# Designing a Minibinder for an Adenine-Specific DNA Methyltransferase

The target is a site-specific DNA-methyltransferase (adenine-specific) from Bacillota, possibly a single domain of it.

Target sequence: MENYTNEELTAALWEVASTISKCEKMQGKFAQGTSQCSLLRNRIKAMDISKLLIENKLAKKEQKIIEQYTKEELIKALKPVVSVISKCEKAQGKFEEGTTHHRRLENLIKAMNISKGLLEEQLTLME

Starting binder: QSKEEAAEIAMAIYLAFSEKELEEIEKKLQKAVAEAAKEGENLTLEVKARALYKVLRDVGYSDEEVDKMFELLGEDGLEVLLKMFGV

This is the structural model for those sequences.
């Protein structure tokens, strides 16, 4: 893994926290048992795991994330993260560079790539 | 495009708005839709989408930006996005 700067990690943390907040608001709009509600629940859990990984990296703590999440939970968190990247990249391709949505999607994609990298790093350490 | 794909696109677009923008859009959109209902309009997807279009223009997005959002969303994505704003 390449080392991330504290500035990059701080920006990613803000994006992940903002994503959790937005997903929680969206989840309240869908009835229990819908596929949208399930998708948002899985996304929120993946973002919670990502948030902890980023926080630990910023604090330079070697906390055992496995004491809070199983290896299986970390593996399952990859799919929601990759999904956000994929869909945001697809959406970003419809906007021209320099527009508000293009820039905001770029920042979100960067944060999700950091999350993905930290997840992959953690899973490698647990092999 | 499948309904699952449309929902994912709608979520991606929603996430690209700031929290301040989301709050302003939701408030203005809910007011506009409530006013249409009070005047007896059927609250079809078309009526709600036109309201959203005007609200996005009012908050500062260009016609081109909103047109591209709507093109990407399609009808299924617009339904999901409107629901995210509570209408």

All structures and binding effects described here are computed rather than measured.

## 1. E8K/E21L

This variant reverses the charge of binder Glu8 in helix 1 and makes Glu21 in helix 2 hydrophobic. Neither has definable contacts, because the starting binder has no reliably modelled position on the target. The predicted consequence is essentially unchanged binding. The variant is no easier to place, and the starting sequence remains the parent, the best design so far.

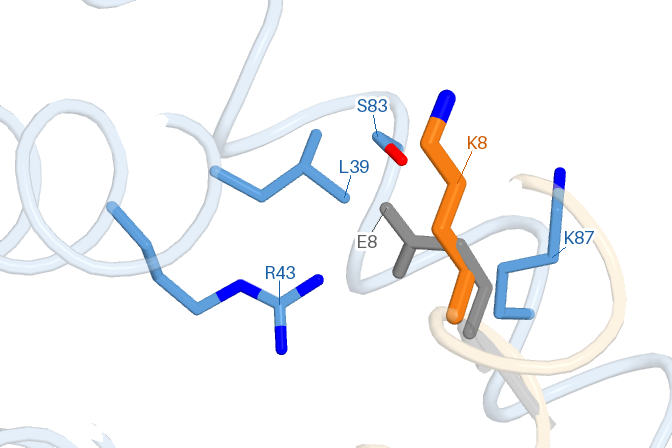
E8K near target Leu39, Arg43, Ser83 and Lys87, with the old side chain gray, the new one orange and target residues blue. The close-ups each come from a single predicted structure, whose polar contacts are dashed; the text goes by what most predictions agree on, which may be fewer bonds.

## 2. D63K/L82V/V87A

Binder Asp63 in helix 4 reverses charge, while Leu82 in helix 5 and the terminal Val87 shrink; none has an established partner. The binder bearing these substitutions is predicted to engage the target about as tightly as the parent does. Its placement stays uncertain, and the parent is retained.

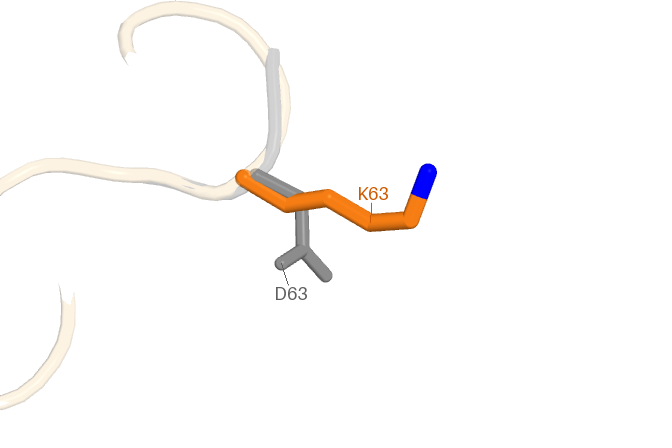
D63K, with no target residue near enough to draw.

## 3. A16F/K83D

An aromatic ring replaces binder Ala16 in helix 1, and an acid replaces Lys83 in helix 5, again without known contacts to lose. Here, predicted binding stays roughly where it was. Phe16 is modelled against target Met26, Phe30, Gln36 and Leu40, and Asp83 against Phe95. Plausible contacts evidently do not guarantee improvement, and the variant is set aside.

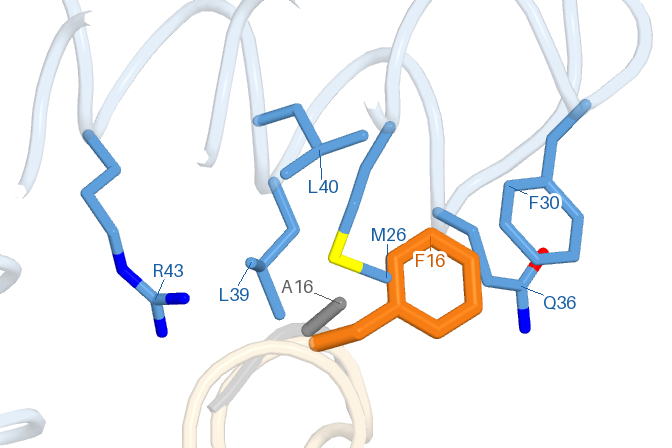
A16F near target Met26, Phe30, Gln36, Leu39, Leu40 and Arg43, with the parent superimposed on the variant's pose.

## 4. E4Q/M84A

Binder Glu4 in helix 1 loses its charge, and Met84 in helix 5 shrinks to a methyl side chain; neither has defined contacts in the parent. Introducing E4Q/M84A greatly raises predicted affinity. Ala84 packs against target Met26 and makes a backbone hydrogen bond to Lys29, while Gln4 only grazes Ser35 and Leu39. A smaller residue may let helix 5 approach closely, although the substitutions are not tested separately. This variant becomes the parent.

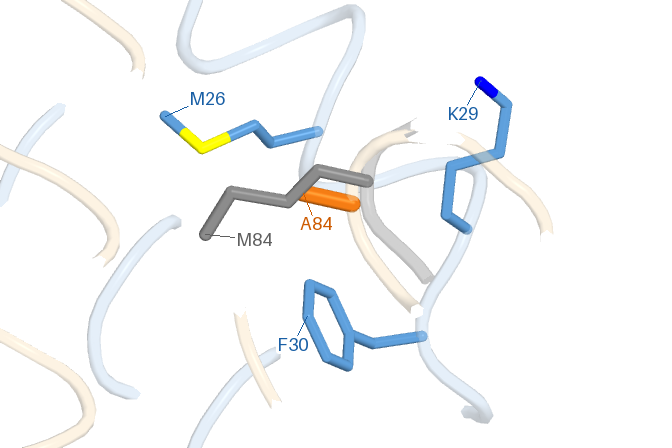
M84A beside target Met26, Lys29 and Phe30.

## 5. L15Y/A16Q

In helix 1, binder Leu15 packs against target Thr19, Lys22 and Leu108, with a backbone hydrogen bond to Lys22, and Ala16 rests on His101 and Leu105. The predicted consequence of L15Y/A16Q is weakened binding. Tyr15 gains a hydrogen bond to target Arg43 and Gln16 one to His101, while binder Glu8 pairs with Arg43. However, binder Met11 loses target Gln36, and Phe17 loses His101. The larger, more polar side chains probably disturb neighboring packing, and the parent stands.

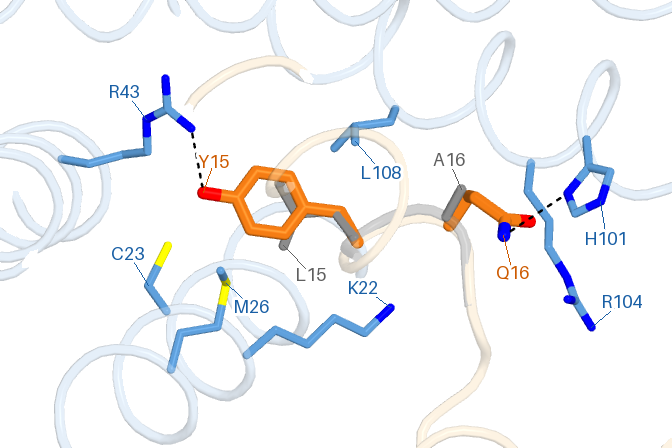
L15Y/A16Q among target Lys22, Cys23, Met26, Arg43, His101, Arg104 and Leu108.

## 6. S18T/E26A/E65I

Binder loop residue Ser18 brushes target Lys22 and Arg104, Glu26 in helix 2 forms salt bridges with Lys25 and Lys29, and Glu65 in helix 4 skims Phe95 and Thr99. The binder bearing S18T/E26A/E65I is expected to engage the target more tightly than the parent does. Ile65 now packs on target Phe95, Thr18 remains marginal, and Ala26 has no lasting contact. Binder Leu72 also loses target Lys90. Hydrophobic packing against the ring may outweigh the lost salt bridges, though no substitution is isolated. All three are carried forward.

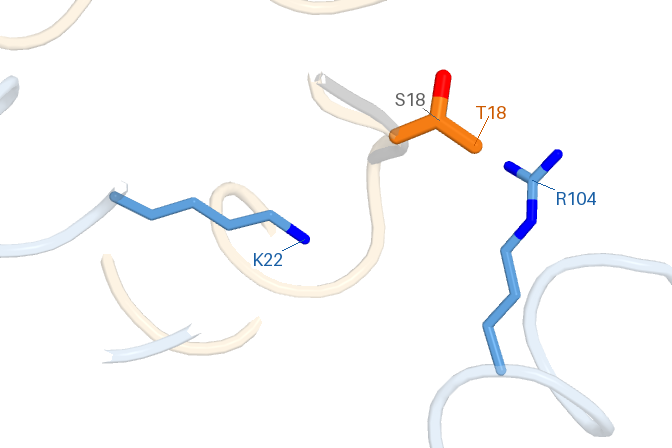
S18T beside target Lys22 and Arg104.

## 7. F17W/E21D

This variant enlarges binder Phe17, a loop residue that packs on target His101 and hydrogen-bonds through its backbone to Lys22. It also shortens Glu21, which pairs with target Arg104. Predicted binding gets much worse. Both new residues keep these interactions, but binder Tyr61 loses its hydrogen bond to Arg104, Met69 its packing on His101, and Glu71 its salt bridge with Lys94. The changes may displace helix 4, and neither is kept.

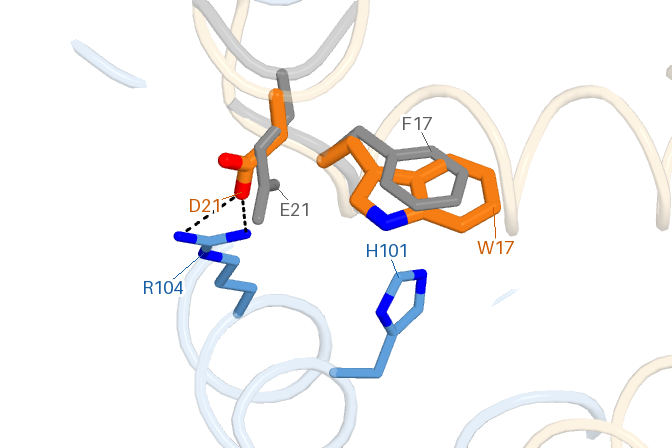
F17W/E21D beside target His101 and Arg104.

## 8. Y14H/L15R

Binder Tyr14 in helix 1 lies against target Lys22 and Met26, and Leu15 against Thr19, Lys22 and Leu108. Introducing Y14H/L15R sharply lowers predicted affinity. His14 retains only Met26, while Arg15 brings positive charge close to target Arg43. Binder Met11 loses Gln36, and Val80 and Ala84 lose Phe30. Repulsion and reduced packing probably both contribute, and the parent is retained.

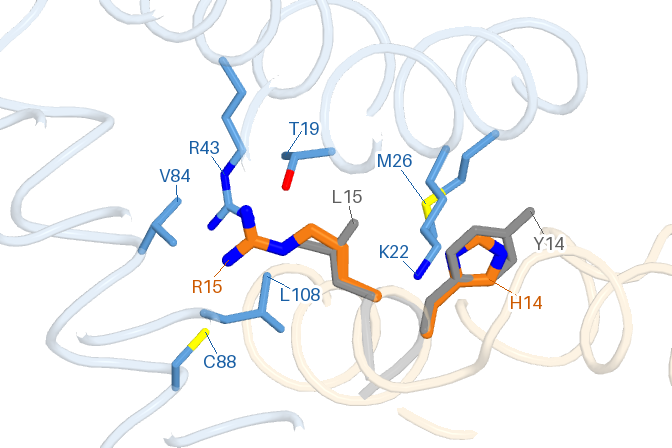
Y14H/L15R among target Thr19, Lys22, Met26, Arg43, Val84, Cys88 and Leu108.

## 9. A7L/L22Y

Both positions grow: binder Ala7 in helix 1, which just reaches target Gln36, and Leu22 in helix 2, which packs on target Lys22. The predicted consequence is greatly weakened binding. The variant has no dependable pose, so crowding at either site is only a conjecture. It is discarded.

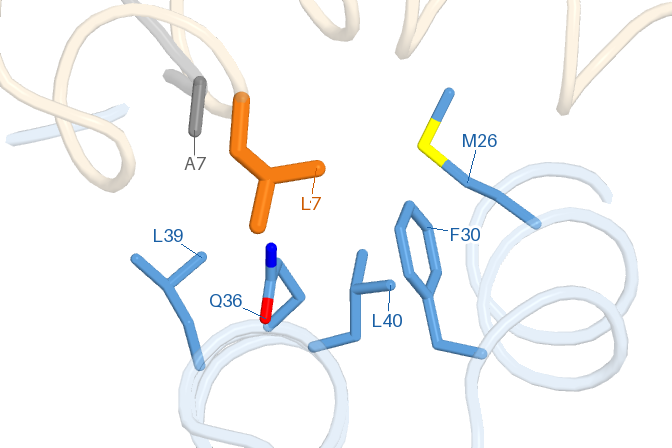
A7L near target Met26, Phe30, Gln36, Leu39 and Leu40.

## 10. I9Q/L15Y

Binder Ile9 in helix 1 packs on target Lys87 and Lys90; its substitution accompanies tyrosine in place of Leu15, the partner of Thr19, Lys22 and Leu108. This binder is predicted to engage the target far less tightly than the parent does. Gln9 hydrogen-bonds to the Lys87 backbone but leaves Lys90, and Tyr15 again reaches Arg43. The salt bridges from binder Glu5 to Lys90 and Glu8 to Lys87 disappear, although Leu72 regains Lys90.

Every variant replacing Leu15 also loses binder Met11's packing on target Gln36, suggesting that bulk at position 15 shifts helix 1. The parent stands.

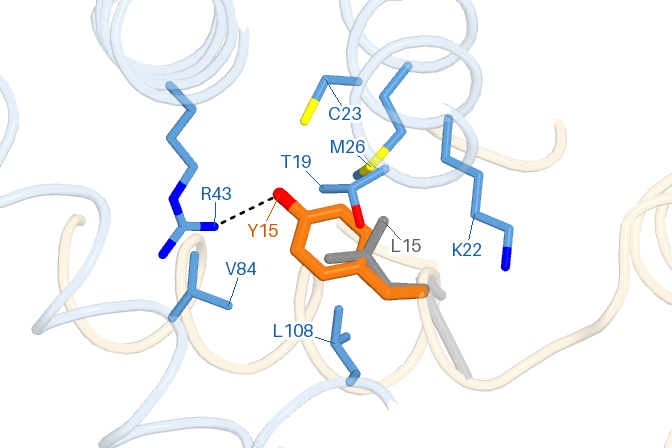
L15Y among target Thr19, Lys22, Cys23, Met26, Arg43, Val84 and Leu108.

## 11. E21D/L72I

Binder Glu21 pairs with target Arg104, and Leu72 in helix 4 packs on Ala91 and Lys94. With E21D/L72I, predicted binding gets much worse. Asp21 holds no steady contact, Ile72 trades Ala91 for Phe95, and binder Ile9 loses target Lys87. Asp21 keeps its salt bridge in variant 7, so shorter reach cannot explain both results; isoleucine's different branching may matter here. Neither substitution is kept.

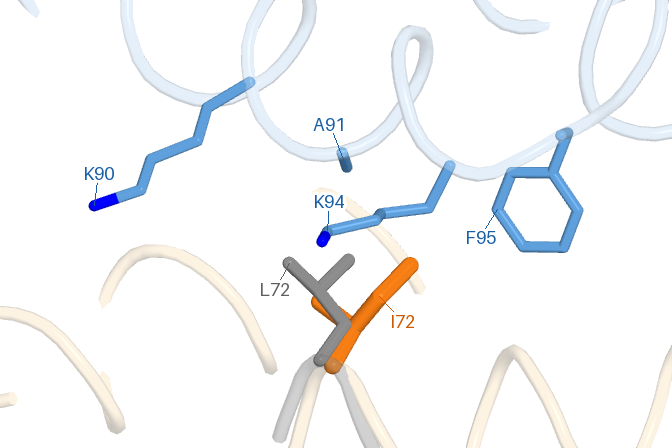
L72I beside target Lys90, Ala91, Lys94 and Phe95.

## 12. E5A/K68A

Binder Glu5 in helix 1 packs on target Lys87 and pairs with Lys90, while Lys68 in helix 4 lightly touches Lys94 and Glu96. Introducing alanine at both positions greatly lowers predicted affinity. The binder can no longer be placed reliably, perhaps because these charges help orient it. The parent is retained.

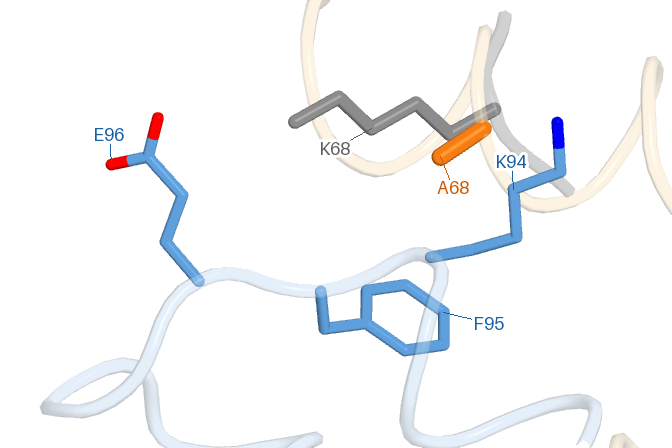
K68A near target Lys94, Phe95 and Glu96.

## 13. T18Y/E23D

Binder Thr18 makes only glancing contact with target Lys22 and Arg104, as does Glu23 in helix 2 with Lys25. The predicted consequence of T18Y/E23D is strengthened binding. Tyr18 packs on Arg104 and Asp23 forms a salt bridge with Lys25, although binder Tyr61 loses its hydrogen bond to Arg104. Aromatic rings pair well with arginine's flat, charged group, so either new contact could explain the gain. This variant becomes the parent.

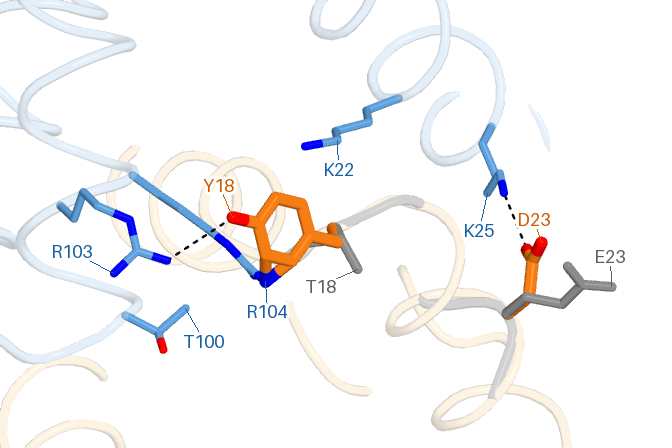
T18Y/E23D near target Lys22, Lys25, Thr100, Arg103 and Arg104.

## 14. I13Q/F17W/G86E

Binder Ile13 in helix 1 grazes target Ala91 and His101, Phe17 contacts His101 and Lys22, and Gly86 in the tail brushes Lys29. The binder bearing I13Q/F17W/G86E is expected to engage the target far less tightly than the parent does. No trustworthy pose remains to explain why, although tryptophan at position 17 again accompanies a large loss. The variant is dropped.

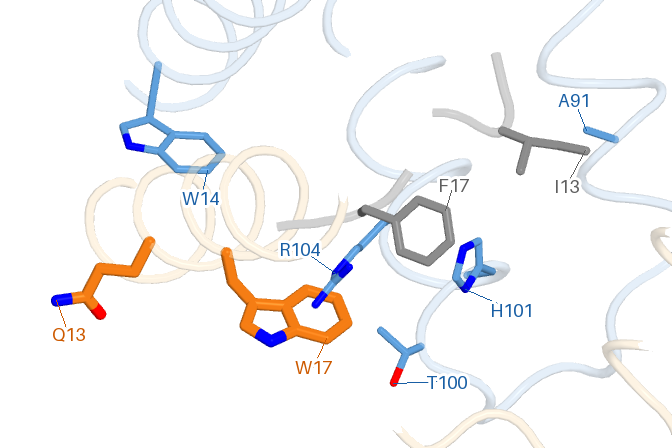
I13Q/F17W near target Trp14, Ala91, Thr100, His101 and Arg104, with the variant superimposed on the parent's pose.

## 15. A12K/I13F/F17D

Binder Ala12 in helix 1 sits against target Lys87 and Cys88, while Ile13 and Phe17 border His101. With A12K/I13F/F17D, predicted binding gets much worse. Placement becomes uncertain, leaving no contacts to interpret. Lysine may be too long for position 12, and aspartate removes the ring that meets His101. The parent stands.

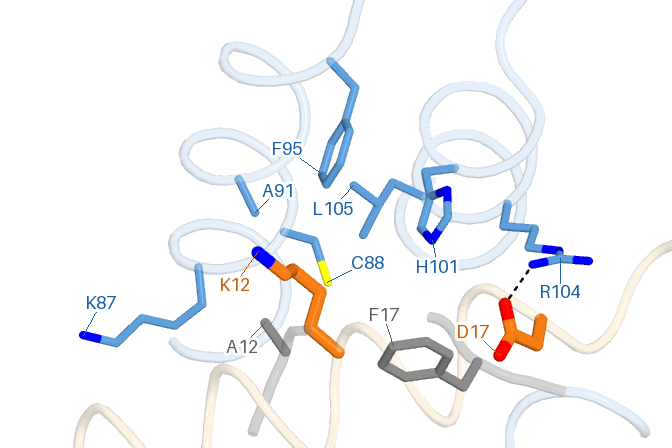
A12K/F17D near target Lys87, Cys88, Ala91, Phe95, His101, Arg104 and Leu105.

## 16. A12L/Y61A

This variant enlarges binder Ala12, against target Lys87 and Cys88, and truncates loop residue Tyr61, which packs on His101. Introducing A12L/Y61A sharply lowers predicted affinity. The pose is again unresolved. Both variants that enlarge Ala12 fare poorly, consistent with limited room, though losing Tyr61 could also be responsible. The parent is retained.

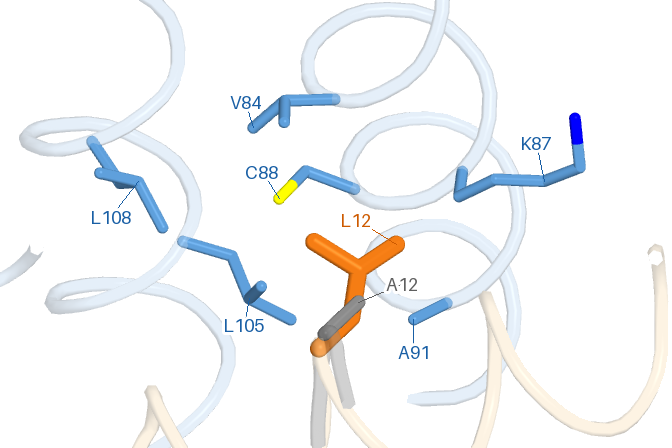
A12L near target Val84, Lys87, Cys88, Ala91, Leu105 and Leu108, with the variant superimposed on the parent's pose.

## What the predictions favor

The best design is variant 13, which carries E4Q/S18Y/E23D/E26A/E65I/M84A relative to the start. It has a confidently modelled interface and far stronger predicted binding.

Final binder: QSKQEAAEIAMAIYLAFYEKELDEIAKKLQKAVAEAAKEGENLTLEVKARALYKVLRDVGYSDEIVDKMFELLGEDGLEVLLKAFGV

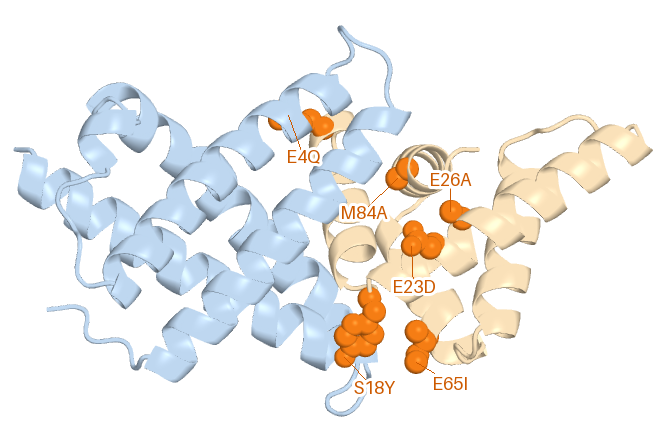
The final complex, with the target pale blue, the binder pale orange and side chains differing from the start as orange spheres.

The predictions favor a closely fitted, largely nonpolar center on binder helix 1. Ile9 lies along target Lys87 and Lys90, Met11 meets Met26, Gln36, Leu39 and Leu40, and Leu15 meets Thr19, Lys22 and Leu108. Small residues suit binder positions 12, 16 and 84, facing target Cys88, Leu105 and Met26 respectively.

Around this center, they favor aromatic rings: binder Tyr14 on target Lys22 and Met26, Phe17 and Tyr61 on His101, and Tyr18 on Arg104. Aliphatic Ile65 and Leu72 cover target Phe95 and Ala91. At the rim, binder Glu5, Glu8 and Asp23 complement target Lys90, Lys87 and Lys25, while Lys68 pairs with Glu96.

They disfavor extra bulk at binder positions 12, 15 and 17, aspartate at 21, positive charge near target Arg43, and hydrogen bonds gained at the expense of packing. Because every variant combines substitutions, these single-position preferences remain inferences.